The target was a DUF952 domain-containing protein from Chloroflexota, and the sequence used may be just one domain of it. The binding site spanned a short helix, a strand rich in charged residues and several neighbouring loops. The binder was a 120-residue nanobody, numbered here sequentially along its chain. Nothing was made or assayed, so every structure and binding effect below is a prediction.

Target sequence: MGIILHITSQATWEAARAAGSYQADTLATEGFIHCSTPTQVIGVANGRFRGQTGLTLLCIEETRVRAAVRYEDCDETGQQFPHIYGPLNLDAVTQALPFPPQADGTFALPPLVPSQRGDEAA

Starting nanobody: QVQLVESGGGLVQAGGSLRLSCAASGSDGSIPAMGWYRQAPGKQREVVATSVDDGTTYYADSVKGRFTISRDNDKNTVDLQMNNLKPEDTADYYCRAPARVSRGLIKFYWGQGTQVTVSS

In silico complex, binder last:
Amino acid sequence: MGIILHITSQATWEAARAAGSYQADTLATEGFIHCSTPTQVIGVANGRFRGQTGLTLLCIEETRVRAAVRYEDCDETGQQFPHIYGPLNLDAVTQALPFPPQADGTFALPPLVPSQRGDEAA
Amino acid sequence: QVQLVESGGGLVQAGGSLRLSCAASGSDGSIPAMGWYRQAPGKQREVVATSVDDGTTYYADSVKGRFTISRDNDKNTVDLQMNNLKPEDTADYYCRAPARVSRGLIKFYWGQGTQVTVSS
Repeated sequence: MGIILHITSQATWEAARAAGSYQADTLATEGFIHCSTPTQVIGVANGRFRGQTGLTLLCIEETRVRAAVRYEDCDETGQQFPHIYGPLNLDAVTQALPFPPQADGTFALPPLVPSQRGDEAA
Repeated sequence: QVQLVESGGGLVQAGGSLRLSCAASGSDGSIPAMGWYRQAPGKQREVVATSVDDGTTYYADSVKGRFTISRDNDKNTVDLQMNNLKPEDTADYYCRAPARVSRGLIKFYWGQGTQVTVSS
């Protein structure tokens, strides 16, 4: 339980910040926002976003998401992905990282800042 | 086996109203969202409206203010009230829903469609 990830355009993220909530196009078409775990996201990026510029990777603290989050396999792929069933409250987004493709069009996971607050051991 | 069955289509004059209905049967548990799509001849299928089971609704810009989606979770039905119809609303209208077919597996289903024709 921790960070889930969502790939979107920088323009869409900027509009969401102005509007006060994030609503991916799939809310209109499917009823939920597609997300990935850190181990899943690069496969999604390379498969669906290869070579695309202007992308932002949203880092989302799952426990802060107000809408229902469900882990589901939508295409009989054998993997279950996190789905957010409603608008994404922005206070659940802990980072918004530039997510450019590499020279060959594939993506690398940027360094993620762990959601680690107040857990100093001393 | 999940089935979606649409009804309510027909011929109507511009400015008129129609109400479409979609009934889902065979779902294992609640259906997380139900929606209406349309396809005009020679065009790609497009979303019209979606209702999420938490009561959230979404509308395409072209129908906002004229169409209203409503849902009955007890009957697993979703209705589309279509007011102030225009000739450009002429299309086949389809119900679509994700449904859980086993633990953690979602499949998307389409109805057979219902024709709406808006004459000028």

In the starting model, the nanobody's framework and CDR2 met the target's helix at Ala28 and Thr29, while CDR3 ran along the target's strand around Glu72 and Asp73. Each candidate carried mutations in the nanobody and was compared with the parent sequence, meaning the best design up to that point.

The first candidate, Arg96Gly/Leu105Glu/Phe108Leu, ranked worse than the start. It could not be placed reliably on the target, so only the old contacts offered clues. In CDR3, Arg96 had hydrogen-bonded to the backbone of target Thr29, Leu105 had rested against Asp73 and Glu76, and Phe108 had covered Glu30, Phe32 and Cys74. A glutamate beside two target acids could have been repelled, though the other mutations may have mattered as much.

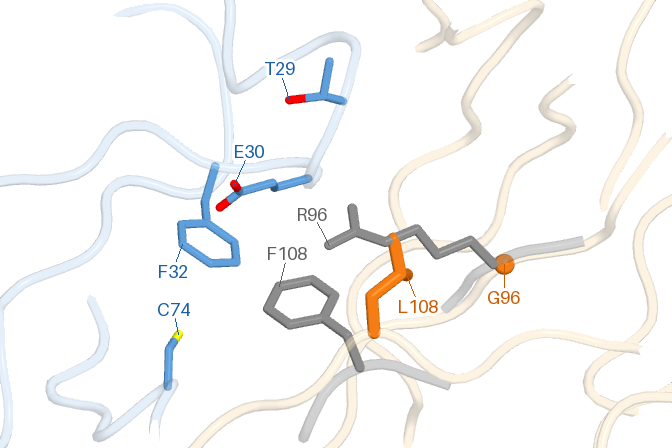
Phe108Leu and Arg96Gly laid onto the parent's pose, with old side chains in gray, new ones in orange and target Thr29, Glu30, Phe32 and Cys74 in blue. The close-ups each come from a single predicted structure, whose polar contacts are dashed; only those that persist from model to model count as bonds in the text.

Tyr58Phe/Arg100Lys/Phe108Gly was predicted to weaken binding greatly, and it too gave no dependable complex. Tyr58 in CDR2 had touched target Ala28, and Arg100 in CDR3 had formed a salt bridge with Glu72 while lying close to the like-charged Arg70. Those two mutations were conservative, whereas glycine removed the whole ring at 108. That made the lost ring a plausible but unproven cause. The start remained the parent.

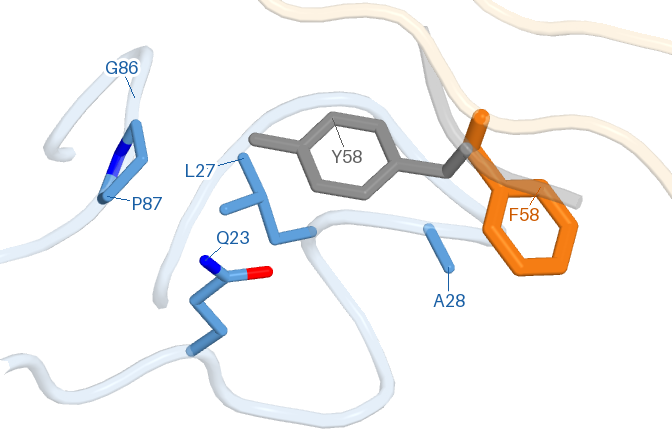
Tyr58Phe with target Gln23, Leu27, Ala28, Gly86 and Pro87.

With Pro32Thr/Pro98His/Ile106Val, predicted affinity rose. Pro98 in CDR3 had only grazed target Glu30, but histidine lay against Phe32 and Tyr85 and hydrogen-bonded to the latter, as suits a ring that is both flat and polar. In CDR1, Thr32 gave up proline's contact with target Tyr85 and just reached Glu72. Val106 kept isoleucine's contacts with Glu72 and Cys74 and its backbone pairing with Asp73.

The nanobody also shifted. Its Tyr37 gained hydrogen bonds to the backbone of target Glu30 and Gly31, and its Ala33 met Tyr85, while its Val47, Thr50 and Tyr58 lost their earlier contacts with the helix. His98 offered the most obvious explanation for the gain, but it was not tested alone. All three mutations were carried forward.

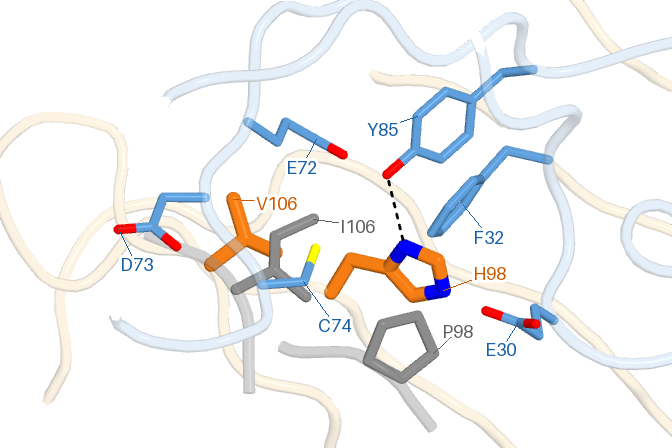
Ile106Val and Pro98His with target Glu30, Phe32, Glu72, Asp73, Cys74 and Tyr85.

Ala99Val ranked better again and joined the parent sequence. Neither residue at this CDR3 position touched the target consistently, and nanobody Ala33 lost its contact with Tyr85, so the contacts did not explain the gain. The branched side chain may have restricted the loop in a useful way.

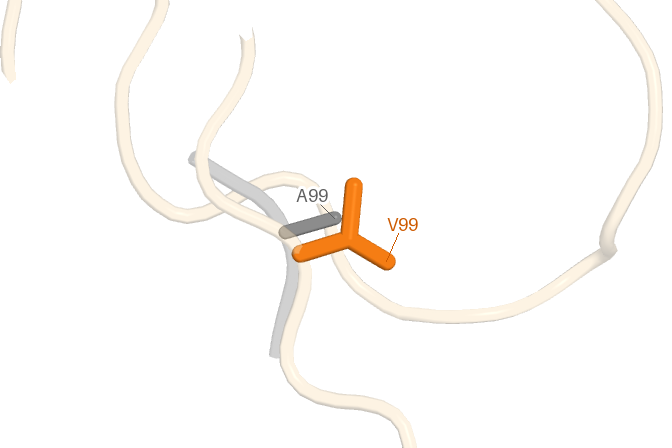
Ala99Val, with no target residue close enough to be drawn.

Val52Leu was expected to enhance affinity further. In CDR2, valine had sat against target Ala68 and Tyr85, whereas leucine lay against Arg70 and Tyr85. Arginine has a nonpolar stem below its charged tip, and the longer leucine probably fitted better between that stem and the tyrosine ring. This single mutation was kept.

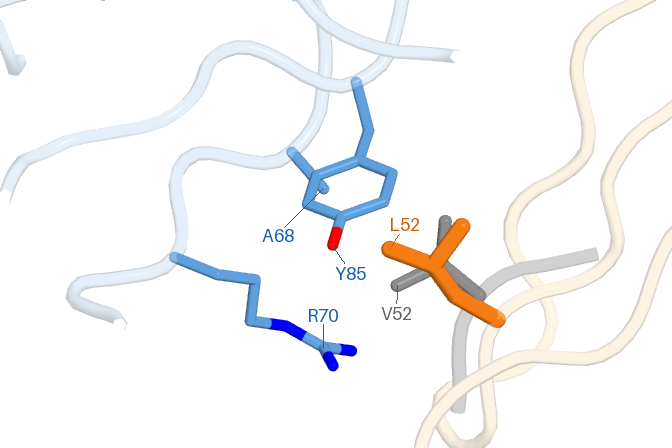
Val52Leu with target Ala68, Arg70 and Tyr85.

The next candidate, Thr56Asn/Thr57Ile/Val101Leu, was predicted to strengthen binding and became the parent. Asn56 in CDR2 settled against target Ala68, which threonine had only brushed. Positions 57 and 101 made no lasting target contact before or after. The nanobody's unchanged Arg100 gained hydrogen bonds to Gln80 and the backbone of Tyr71, so part of the benefit may have come indirectly through the positioning of CDR3.

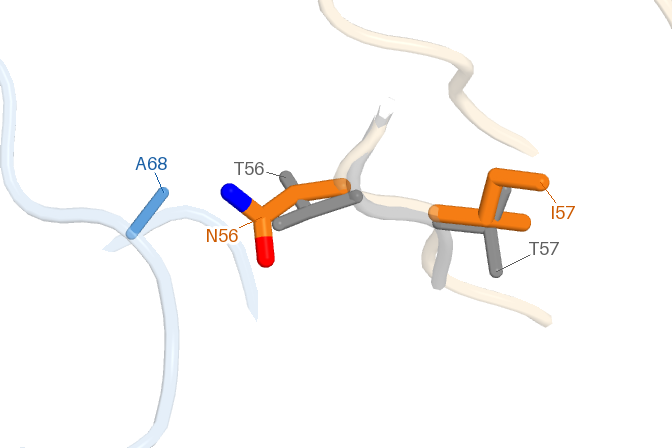
Thr56Asn and Thr57Ile with target Ala68.

Leu52Lys made predicted affinity fall sharply, and the leucine stayed. No trustworthy pose emerged. Lysine would have put a positive charge where leucine had lain against target Arg70 and Tyr85, so repulsion and the cost of burying a charge were both likely penalties.

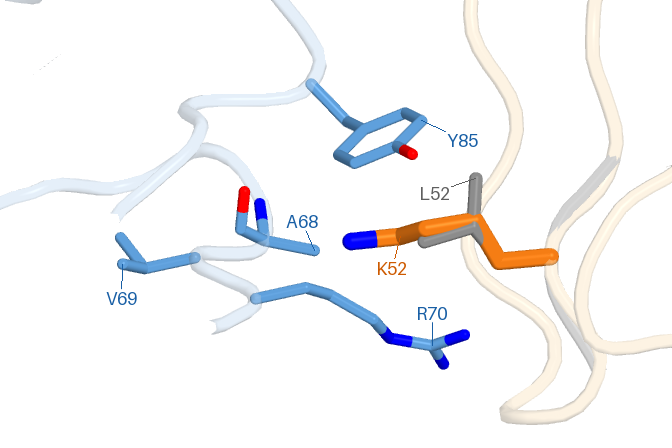
Leu52Lys laid onto the parent's pose, with target Ala68, Val69, Arg70 and Tyr85.

Ser30Pro/His98Ala/Phe108His ranked far below the parent sequence. Ala98 lost histidine's contacts with target Phe32 and Tyr85, including the hydrogen bond. His108 only skimmed Phe32, Cys74 and Tyr85, where phenylalanine had sat firmly on the first two. Nanobody position 30 stayed clear of the target. Elsewhere, the nanobody's Glu46 left Ala28 and its Arg100 lost the bond to Tyr71. The likeliest reading was that two rings covering the same hydrophobic patch had been compromised at once.

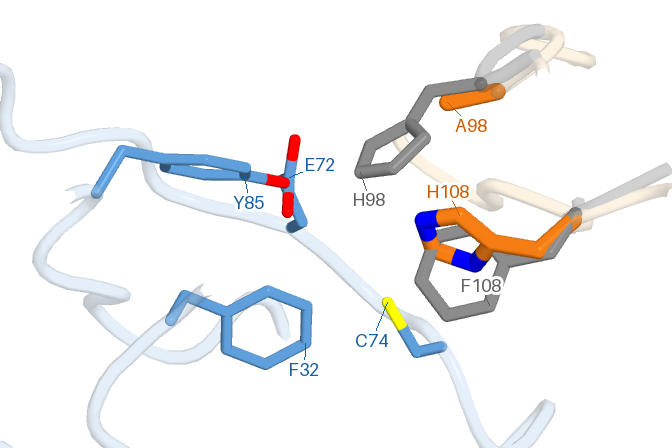
Phe108His and His98Ala with target Phe32, Glu72, Cys74 and Tyr85.

For Tyr58Ile/Gly104Tyr/Leu105Pro, the model predicted much weaker binding. In the parent, Tyr58 had spread across target Leu27, Gly86 and Pro87, but isoleucine managed only a glancing contact with Tyr85. Tyr104 lost glycine's backbone hydrogen bond with Asp73, perhaps because the loop needed a shape that glycine adopts easily. Pro105 still touched Asp73 but exchanged Glu76 for Gly78 and Gln80. New contacts, including a hydrogen bond from nanobody His98 to Glu72, evidently did not compensate, and the candidate was dropped.

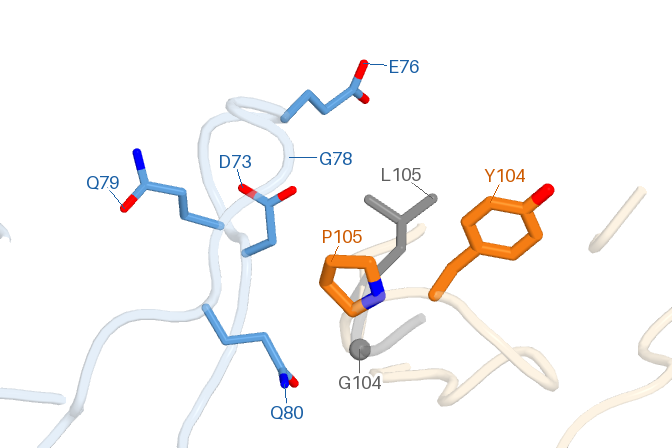
Leu105Pro and Gly104Tyr with target Asp73, Glu76, Gly78, Gln79 and Gln80.

Thr32Tyr/Leu52Phe/Phe108Trp was expected to reduce affinity substantially, leaving the parent unchanged. The modelled complex was too uncertain to read. Thr32 had made a backbone hydrogen bond to target Arg70, Leu52 had adjoined that same arginine, and Phe108 had covered Phe32 and Cys74. Enlarging all three may have crowded the interface, though no one ring could be singled out.

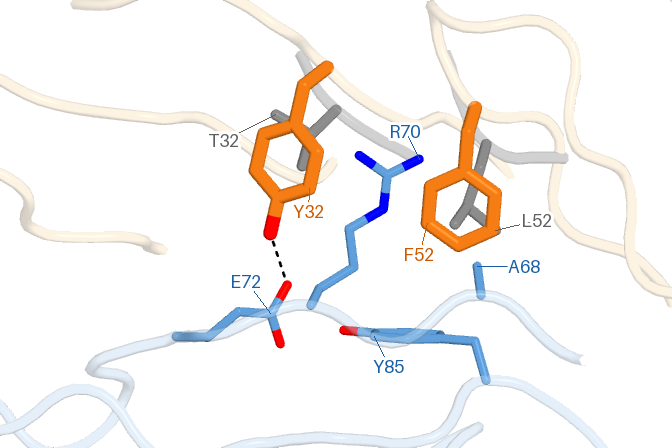
Leu52Phe and Thr32Tyr with target Ala68, Arg70, Glu72 and Tyr85.

Thr32Pro/Tyr58Thr/Arg103Ser also ranked much worse. The restored proline kept the backbone bond to target Arg70. Thr58 hydrogen-bonded to the backbone of Tyr85 but gave up tyrosine's broad contact with Leu27, Gly86 and Pro87. Ser103 in CDR3 lost a marginal contact with Gln80, and nanobody Arg100 lost its bonds to Tyr71 and Gln80. As with isoleucine, the result suggested that a smaller residue at 58 could not replace the ring, although neither mutation was isolated.

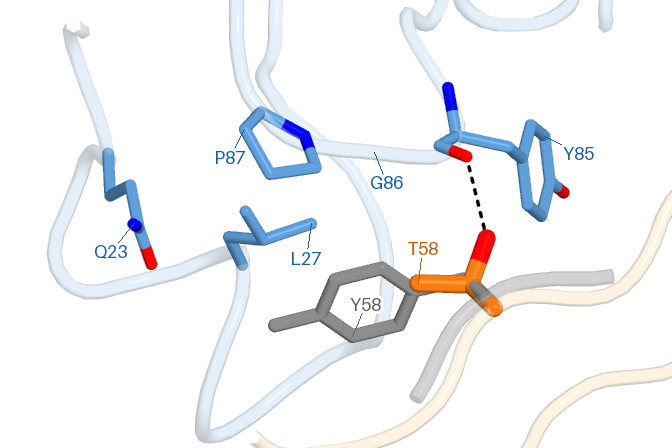
Tyr58Thr with target Gln23, Leu27, Tyr85, Gly86 and Pro87.

Predicted affinity dropped steeply with Asp28Thr/Ser30Pro/Asp54Ser, which was not kept. The two CDR1 positions had no stable target contact in either model, but Ser54 in CDR2 lost aspartate's salt bridge to Arg70. The nanobody moved, bringing its Val47 and Thr50 against target Thr29, while its Thr32 lost Arg70 and its Tyr37 lost Glu30. The salt bridge may have helped hold the orientation, although Ser30Pro could also have altered CDR1.

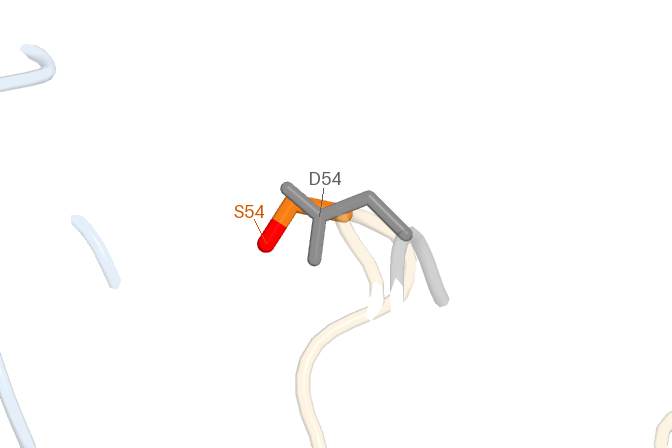
Asp54Ser with the old binder laid onto the new pose and no target residue close enough to be drawn.

Leu52Ala alone was predicted to weaken binding severely, and it yielded no credible pose. A methyl group could hardly fill the space leucine had occupied against target Arg70 and Tyr85. Together with the valine and lysine results, this suggested that the position needed both reach and nonpolar character. Leucine was retained.

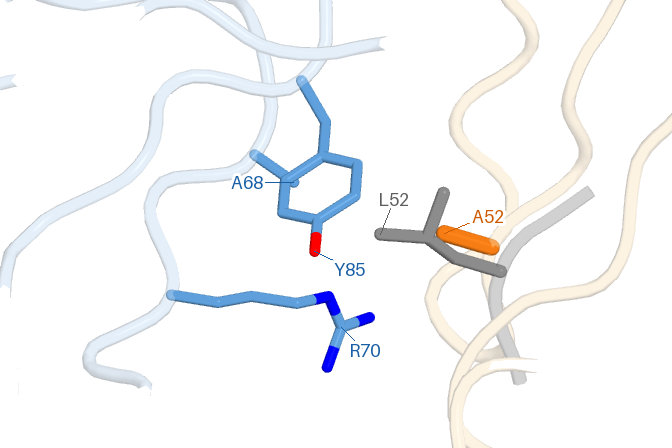
Leu52Ala with target Ala68, Arg70 and Tyr85.

Thr32Ser left predicted affinity essentially unchanged, so threonine stayed. Serine made only light contact with target Arg70 and Glu72, and the backbone hydrogen bond to Arg70 disappeared. Apparently neither that bond nor threonine's methyl group contributed much.

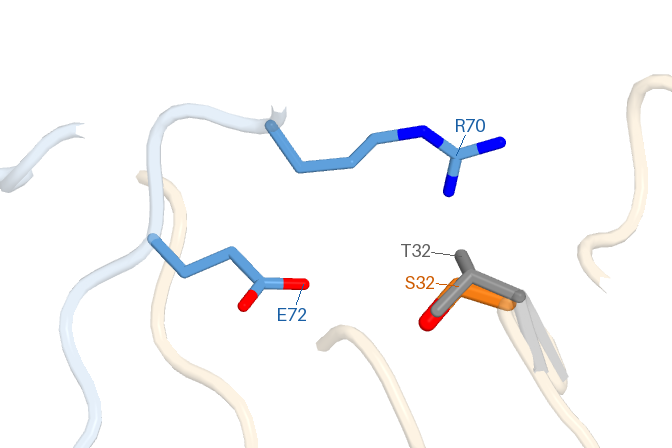
Thr32Ser with target Arg70 and Glu72.

Asp53Phe/Asp54Tyr/Arg96Asp ranked far worse than the parent sequence and could not be positioned with confidence. Both CDR2 aspartates had formed salt bridges with target Arg70, which neutral rings could not reproduce. Arg96 had hydrogen-bonded to the backbone of Glu30, and aspartate would have brought a negative charge near that acidic residue. Any of these changes could have contributed.

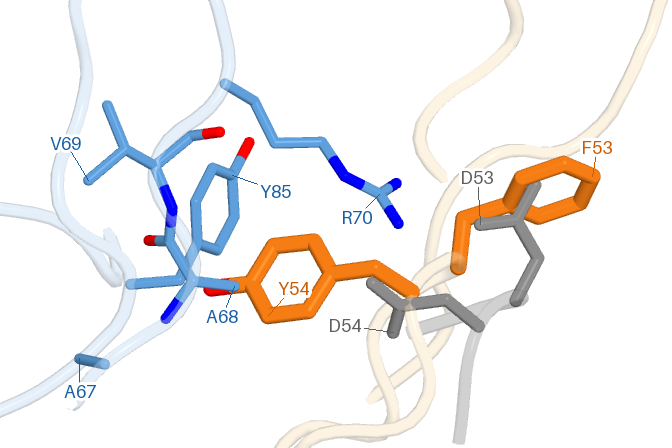
Asp54Tyr and Asp53Phe laid onto the parent's pose, with target Ala67, Ala68, Val69, Arg70 and Tyr85.

The best design overall was therefore the sixth candidate, carrying Pro32Thr/Val52Leu/Thr56Asn/Thr57Ile/Pro98His/Ala99Val/Val101Leu/Ile106Val. It ranked far better than the start, and its interface was predicted with confidence.

Final nanobody: QVQLVESGGGLVQAGGSLRLSCAASGSDGSITAMGWYRQAPGKQREVVATSLDDGNIYYADSVKGRFTISRDNDKNTVDLQMNNLKPEDTADYYCRAHVRLSRGLVKFYWGQGTQVTVSS

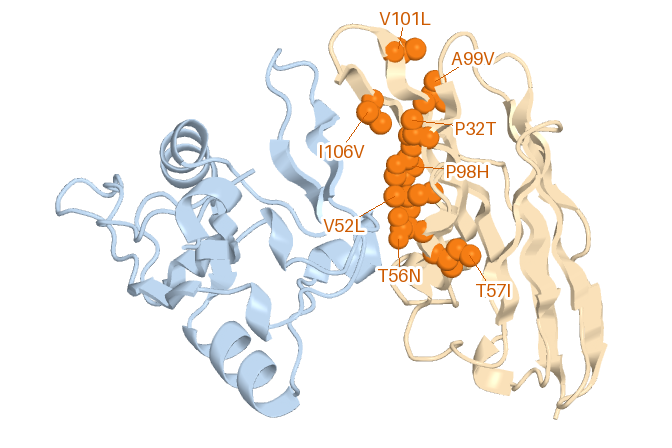
The whole final complex, with the target in pale blue, the nanobody in pale orange and the side chains that differ from the start as orange spheres.

The predictions favored a binder that surrounded target Arg70, with acids at 53 and 54 to pair with its charge and a medium-sized aliphatic residue at 52 against it and Tyr85. Leu52 had the firmest support, because single mutations tested it directly. Evidence from combined mutations pointed to rings on the other nonpolar surfaces: His98 on target Phe32 and Tyr85, Phe108 on Phe32 and Cys74, and Tyr58 on Leu27, Gly86 and Pro87. The favored pose also relied on the target's backbone, with nanobody Gly104 and Val106 pairing with Asp73, Arg100 reaching Tyr71, and Tyr37 and Arg96 holding the region around Glu30. Nanobody position 32 accepted either threonine or serine.

The predictions argued most clearly against a positive charge or a very small side chain at 52. Less directly, they disfavored removing the acids facing Arg70, shrinking the rings at 58, 98 and 108, disturbing the CDR3 backbone at 104 and 105, placing acids beside the target's own, or enlarging several interface residues at once.